Student: The target is the lichenan oligosaccharide-specific IIA component of a Bacillaceae phosphotransferase system, from the Lac family. The site lies along its helices, and the binder is an antibody Fv.

Target sequence: MGLSRGEQMETAEQLAFQLILHSGNGRSLAMEALLLAKEKKWDEAEQKLEEANQELIEAHSIQAGLLTNEAKGEKVSISLLFIHAQDHLMNAITVKELCEEILQLWKHLGEVSSS

Starting binder: VH: EVQLVQSGAEVKKPGESLKISCKGSGYAFTLGEIGWVRQMPGKGLEWMGIIFLPDSFIRYSPSFQGQVTISADKSITTAYLQWSSLKASDTAMYYCARLRVTTKKAEIYWGQGTLVTVSS VL: DIVMTQTPLSSPVTLGQPASISCRSSQSLLHNNGYNYLSWLQQRPGQPPRLLIYKASNRFSGVPDRFSGSGAGTDFTLKISRVEAEDVGVYYCMQDLLFPPTFGGGTKVEIK

Structure prediction before any mutation:
């Protein structure tokens, strides 16, 4: 028994809401890690980045479920809301990765300066 | 630490426009989500809508769609709630909120509220 | 929209005695990830709301351990093991599984 078009739209809307929220959490946590790093609170900054990563894992699990269904030949209804939610995810991943590199750079500069 | 400071109380007449503000502190405010909540006198809380600040994407609760405008100016870390034409039924307390409720932790910051009184 | 129903509407309590607040949702708040997207808020007189419990049972930072949340699916409970004078106010449940987020009608806790 297949889902009706209305049921597919409700599922996509639910996924988009959760995707945006978890992606937003990940992005904001990563940026806050840099604020902590500017105060030289390295352990707190790394904890914030780990929290960011956990949120992005959750967001990615939503995306992965959809890719699995598409590989099985199931058509996924695409809305502008869902496309927008994917933009939130990809931006959040990129921001988190850059924040990790920036944190390591600042830690390295601190070590070089003291030597 | 995130803090949300809302604009002061307003006394207005029906038909007037109004724009109230919610200014956040902290860098993370500009990269998060801000919601608006209405509390009518003696009543409970109603979610009005959410703005996702990185790209200013807005979702309104159905009963508020077309009734208000949510917006933000990221350069001054401020979100707005706006009416083009106030009604007496808009008399309420309005809160902004920054919500980050993860699967394992939560961080929630509420503004102090803005009382809007609309009477003829 | 998901309808949230709280009982009781008012809970007068003797200081030091327990209080229990129920919240029922019109559909399950359990996500495929295993979490229940249910929060409890407290609004003291004249103040904005504040978070007490998130994801059904997790106590927010700084919230006394006399507050606890339990339940799953459609039925949730907030308990205050021993009510103190500072606990007076209105308590709300809120879901954020589906947009828009929705609140229960509130439960007023007061000292009798």
């Amino acid at each position: 028994m297949g889902l009706s078009r209305g049921e597919q739209m409700e599922t996509a809307e639910q996924l988009a809401f959760q995707l945006i929220l978890h992606s937003g959490n990940g992005r904001s946590l990563a940026m806050e890690a840099l604020l902590l790093a500017k105060e030289k609170k390295w352990d707190e900054a790394e904890q914030k980045l780990e929290e960011a990563n956990q949120e992005l894992i959750e967001a990615h699990s939503i995306q992965a479920g959809l890719l699995t269904n598409e590989a099985k030949g199931e058509k996924v209804s695409i809305s502008l809301l869902f496309i927008h939610a994917q933009d939130h995810l990809m931006n959040a991943i990129t921001v988190k990765e850059l924040c990790e590199e920036i944190l390591q750079l600042w830690k390295h500069l601190g070590e070089v300066s003291s030597s | 630490e995130v803090q949300l400071v809302q604009s002061g109380a307003e006394v207005k007449k029906p038909g007037e426009s109004l724009k109230i503000s919610c200014k956040g502190s902290g860098y993370a405010f500009t990269l998060g989500e801000i919601g608006w909540v209405r509390q009518m006198p003696g009543k409970g809380l109603e979610w009005m809508g959410i703005i996702f600040l990185p790209d200013s994407f807005i979702r309104y609760s159905p009963s508020f769609q077309g009734q208000v405008t949510i917006s933000a100016d990221k350069s001054i870390t401020t979100a707005y709630l706006q009416w083009s034409s106030l009604k007496a039924s808009d008399t309420a307390m309005y809160y902004c909120a920054r919500l980050r409720v993860t699967t394992k932790k939560a961080e929630i910051y509420w503004g102090q509220g803005t009382l809007v009184t609309v009477s003829s | 929209d998901i309808v949230m129903t709280q009982t009781p509407l008012s809970s007068p309590v003797t200081l030091g005695q327990p209080a229990s607040i129920s919240c029922r949702s019109s559909q399950s708040l359990l996500h495929n990830n295993g979490y229940n997207y249910l929060s409890w808020l407290q609004q003291r007189p004249g103040q904005p709301p504040r978070l007490l419990i998130y994801k059904a049972s997790n106590r927010f930072s700084g919230v006394p351990d006399r507050f606890s949340g339990s339940g799953a699916g459609t039925d949730f409970t907030l308990k205050i093991s021993r009510v103190e004078a500072e606990d007076v106010g209105v308590y709300y449940c809120m879901q954020d599984l589906l947009f828009p987020p929705t609140f229960g009608g509130g439960t007023k806790v007061e000292i009798k």

What does the site offer?

Tutor: A hydrophobic patch around F17, I20 and L21, histidines H84 and H88, and an acidic stretch including E32, E51 and E55. All structures and changes in binding here are computed, not measured. Binder residues carry HC or LC, for heavy or light chain, and target residues have no prefix. Numbering is sequential along each chain rather than following an antibody scheme. The template is the best design so far.

Student: If we introduce HC T103I, should we expect the binder to improve?

Tutor: Yes, improvement is expected. This CDR-H3 position keeps its backbone hydrogen bond to E55, while isoleucine adds contact with E55 and E58, plausibly against their carbon stems. The pose shifts, giving HC L31 a backbone hydrogen bond to S28 but costing other contacts, including the HC E107 salt bridge to K48. This candidate becomes the template.

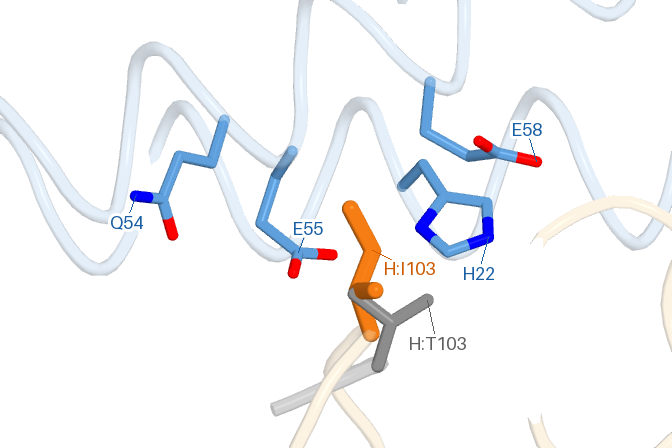
HC T103I near H22, Q54, E55 and E58, with the old side chain gray, the new one orange and target residues blue. Here and below, any dashes link polar atoms that lie close in one sampled model; the text goes by what most predictions agree on, which may be fewer bonds.

Student: Does HC L31A/F52L with LC H31G retain less affinity than the template?

Tutor: No, predicted affinity is about the same. In CDR-H1, HC A31 only grazes S28, losing the hydrogen bond and the M31 contact. In CDR-H2, HC L52 trades G24 for F17 and I20, which may compensate. LC G31 just brushes R5, where histidine had no lasting contact. The template stays.

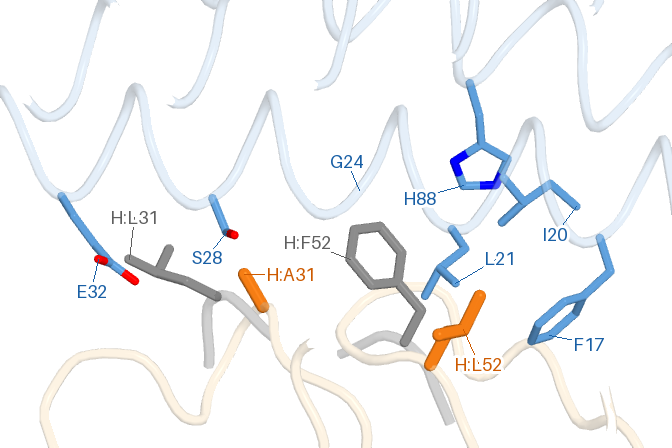
HC L31A/F52L with F17, I20, G24 and S28.

Student: Is HC F57Q/T102H with LC H31K beneficial, detrimental or neutral?

Tutor: Detrimental, by prediction. HC F57 in CDR-H2 rests against I20 and L81, whereas glutamine hardly reaches F17. HC H102 keeps N25 but exchanges E55 for L29, and LC K31 gains hydrogen bonds to Q18 and H22. Lost hydrophobic contact may outweigh those bonds, though the combined changes and a shifted pose blur the cause. None is kept.

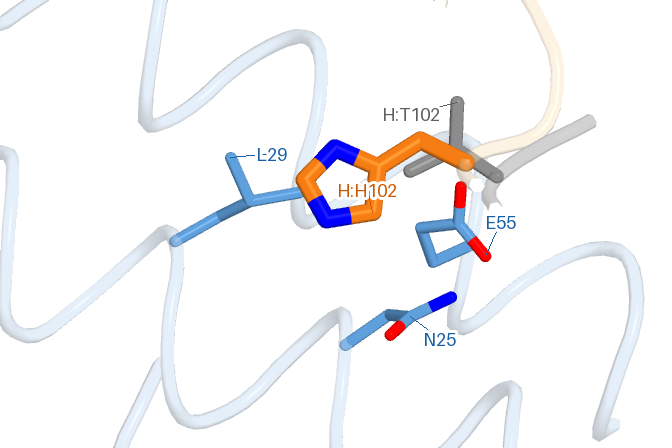
HC T102H beside N25, L29 and E55.

Student: Would HC R59L with LC N33Y be preferred for engaging the target?

Tutor: No, neither it nor the template is predicted to bind better. Both old residues lack stable contacts. As the pose moves, HC L59 meets F17, and LC Y33 in CDR-L1 lies against E58 and hydrogen-bonds to S61. HC L31 loses its bond to S28, perhaps offsetting the gains. The template stands.

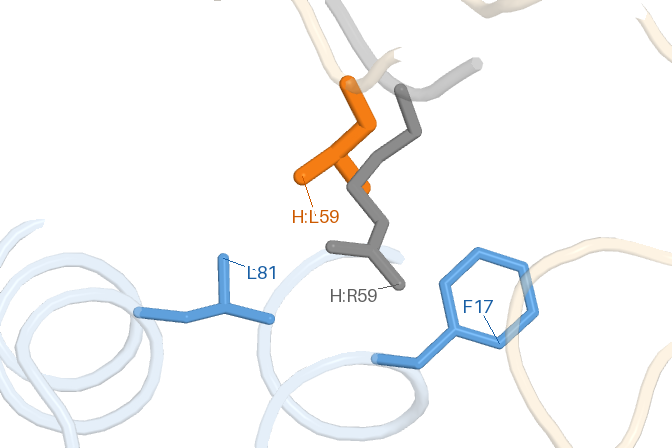
HC R59L with F17 and L81.

Student: Should we expect HC I50M to improve the binder?

Tutor: No, expect a decline. Neither side chain at this CDR-H2 position holds a contact with the target, so the contacts do not explain it. Isoleucine stays.

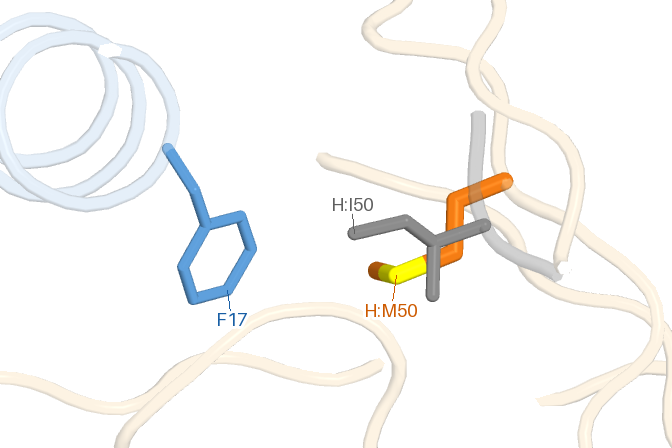
HC I50M shown with F17.

Student: Does LC H31Y/L97F hold less affinity than the template?

Tutor: No, computed affinity is much the same. Both positions become engaged: LC Y31 leans on L15 and I62, while LC F97 in CDR-L3 meets Q14 and bonds to Q18 through its backbone. However, the altered pose loses the HC L31 bond to S28 and the HC I103 packing against E55. One chain seems to gain at the other's expense, and neither change is kept.

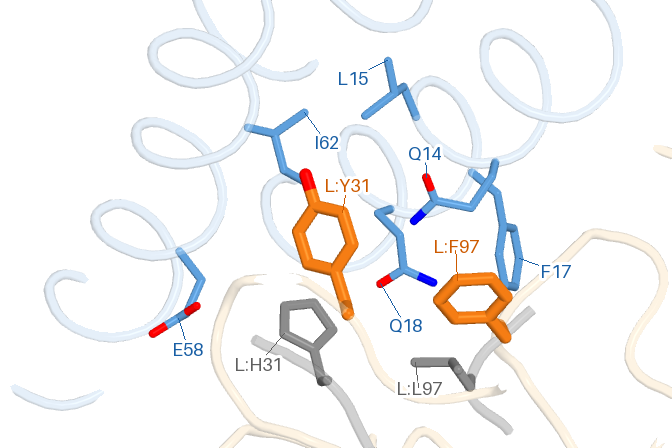
LC H31Y/L97F among Q14, L15, Q18 and I62.

Student: Which label fits HC E33D/P54D: beneficial, detrimental or neutral?

Tutor: Beneficial, in the prediction. HC P54 in CDR-H2 only skims R27, while aspartate forms a salt bridge with it and contacts H88. In CDR-H1, HC D33 gives up a faint touch on L21, and elsewhere HC F52 gains F17. The charge pair is a likely contributor, but neither change is tested alone. Both enter the template.

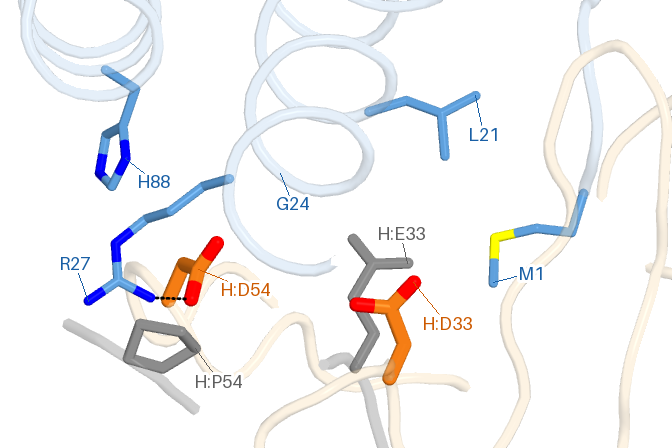
HC E33D/P54D with L21, R27 and H88.

Student: Would HC F52L/R100K/I103G be preferred over that template?

Tutor: No, the template is predicted to bind far better, and it stays. There, HC F52 covers F17 and I20, HC I103 sits against E55, and HC R100 in CDR-H3 hydrogen-bonds to S28 and pairs with E32. The candidate cannot be placed reliably, so its contacts are unknown. Since HC F52L also appears in a neutral candidate, suspicion falls on CDR-H3: lysine lacks arginine's spread of hydrogen-bond donors, and glycine may loosen the loop.

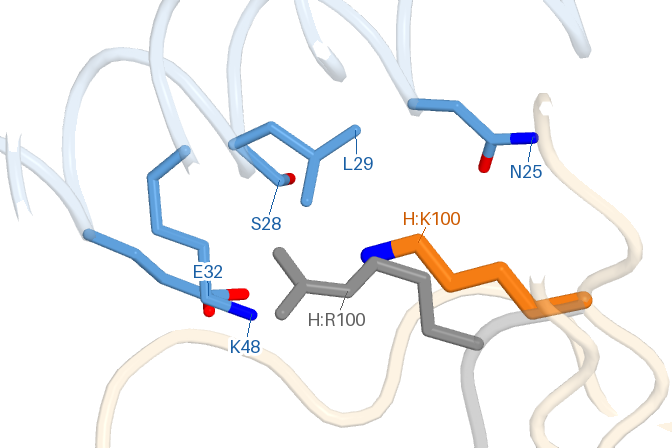
HC R100K with S28, L29, E32 and K48.

Student: If we introduce HC F52Y, should binding improve?

Tutor: No, expect no meaningful change. Tyrosine does not maintain phenylalanine's contacts with F17 and I20, and the contacts leave unexplained why that costs so little. Phenylalanine remains.

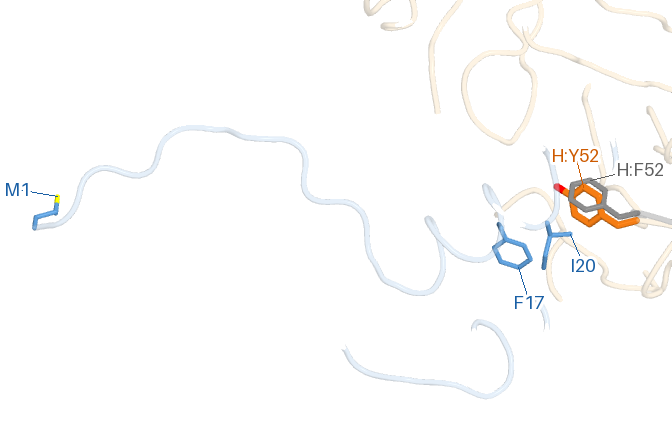
HC F52Y with M1, F17 and I20.

Student: Does HC L31A/D33W/V101T retain less affinity?

Tutor: No, it is modelled to retain about the same. HC W33 reaches F17 where aspartate held nothing, but HC F52 loses F17 as the pose shifts. HC A31 still touches S28, without leucine's backbone bond or E32 contact. HC T101 preserves the backbone bond to N25. Gains and losses may cancel, and the template is unchanged.

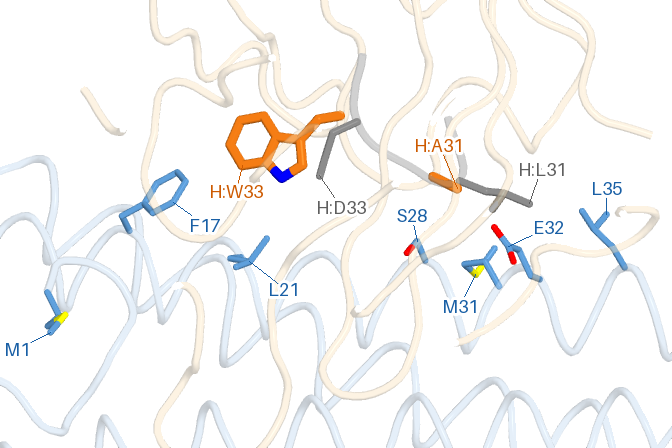
HC L31A/D33W with F17, L21, S28 and E32.

Student: How would you label LC H31L?

Tutor: Neutral, as predicted. Leucine contacts Q18 and I62 in place of histidine's contact with L3. The binder repositions, so HC R59 pairs with E13, while HC L31 leaves S28 and HC F52 leaves F17. This looks like an even exchange, and it is not carried forward.

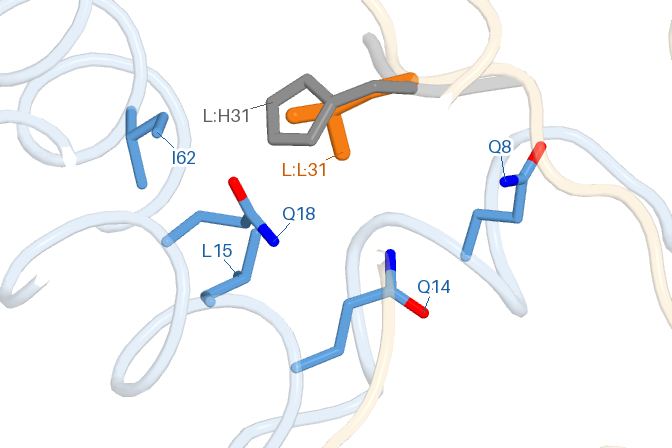
LC H31L near Q18 and I62, with the old binder laid onto the new pose.

Student: Would HC L99F with LC L98W/P101E engage the target better?

Tutor: No, predicted binding favors the template, which stays. All three old residues merely brush M1. HC F99 finds no lasting partner, LC W98 meets M9, and LC E101 grazes F17. The pose changes, and both HC F52 and HC F57 lose F17. A carboxylate beside a hydrophobic patch could be unfavorable, but that change is not isolated.

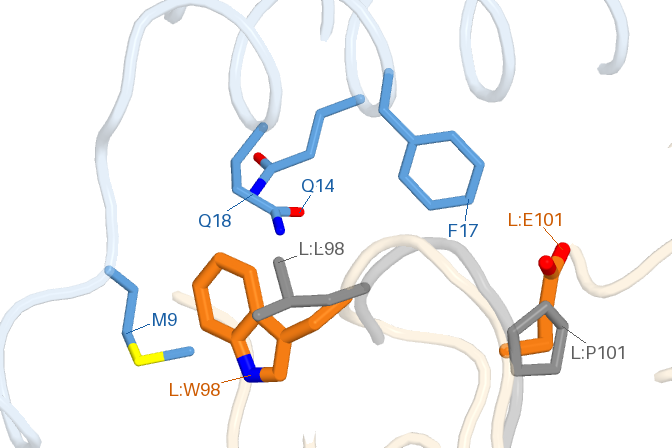
LC L98W/P101E with M9, Q14, F17 and Q18, with the old binder overlaid on the new pose.

Student: Should we expect improvement from HC Y27F/D33W/K105Q?

Tutor: No, expect about the same binding. HC W33 spans F17, I20 and L21, which aspartate does not engage. Yet HC Q105 in CDR-H3 forfeits the E51 salt bridge and only skims K48. HC F27 lets go of M31 and L35, which HC F29 picks up in the shifted pose. The lost charge pair may offset the added packing. The template holds.

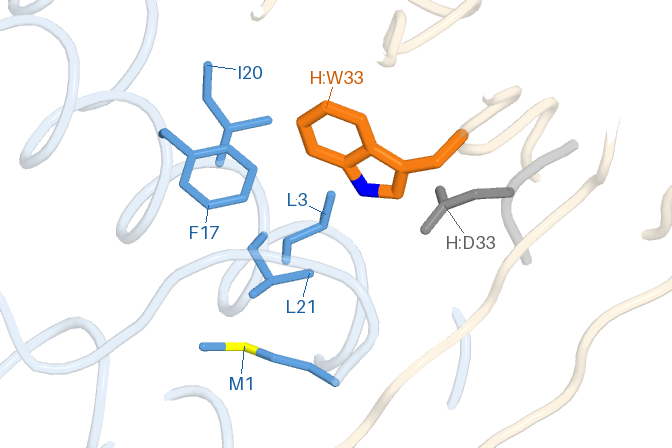
HC D33W with F17, I20 and L21.

Student: Does HC D33W/K105R with LC P101Y retain less affinity than the template?

Tutor: No, it is predicted to hold more. HC W33 again covers F17, I20 and L21, while HC R105 preserves the E51 salt bridge, still near the like-charged K48. LC Y101 lightly touches F17 instead of M1. The pose adjusts: HC I50 gains F17, HC F52 trades F17 for H88, and HC L31 loses its S28 bond. Covering the patch while keeping the charge pair may explain the gain, though no single change can take the credit. All three enter the template.

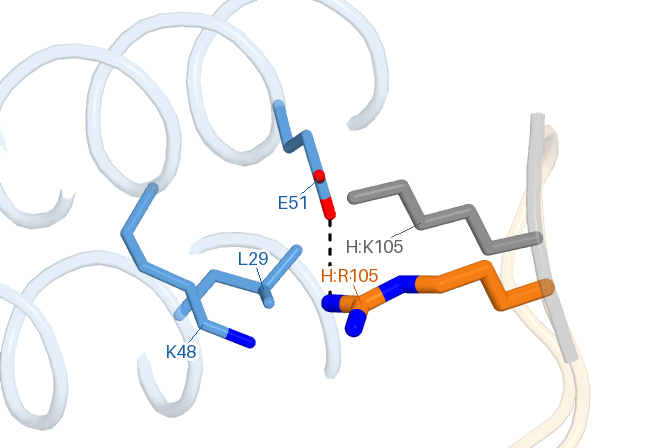
HC K105R beside L29, K48 and E51.

Student: Which design is best overall?

Tutor: That one, carrying HC E33W/P54D/T103I/K105R and LC P101Y relative to the start. It is predicted to bind far better than the starting binder, with a confidently modelled interface.

Its sequence: VH: EVQLVQSGAEVKKPGESLKISCKGSGYAFTLGWIGWVRQMPGKGLEWMGIIFLDDSFIRYSPSFQGQVTISADKSITTAYLQWSSLKASDTAMYYCARLRVTIKRAEIYWGQGTLVTVSS VL: DIVMTQTPLSSPVTLGQPASISCRSSQSLLHNNGYNYLSWLQQRPGQPPRLLIYKASNRFSGVPDRFSGSGAGTDFTLKISRVEAEDVGVYYCMQDLLFPYTFGGGTKVEIK

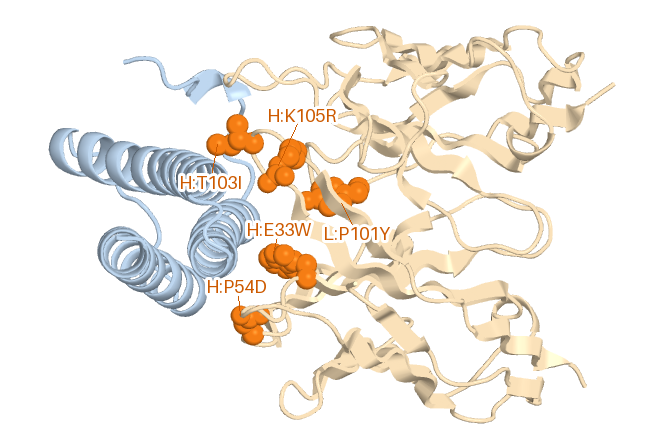
The whole final complex, with the target pale blue, the binder pale orange and side chains that differ from the start as orange spheres.

Student: So what does this target want from a binder?

Tutor: The predictions favor an interface carried by the heavy chain. Aromatic and aliphatic side chains, HC W33, HC I50, HC F52 and HC F57, cover the patch around F17 and I20, although the tryptophan also appears in neutral candidates. Nearby, HC D55 hydrogen-bonds to H84 and H88, and HC R59 pairs with E13. Aspartate at HC 54 belongs to a favored pair of changes, but its R27 bridge is not a steady feature of the final interface.

In CDR-H3, they favor positive side chains, HC R100 facing E32 and HC R105 facing E51, with backbone bonds to N25 and E55 between them. Isoleucine at HC 103 is the one gain shown by a lone change.

They argue against methionine at HC 50, and against combinations that strip HC R100 and HC I103 or put glutamine at HC 57 or glutamate at LC 101. Extra CDR-L1 contacts bring no predicted net gain in these candidates, so weigh each new contact against what the rest of the interface loses.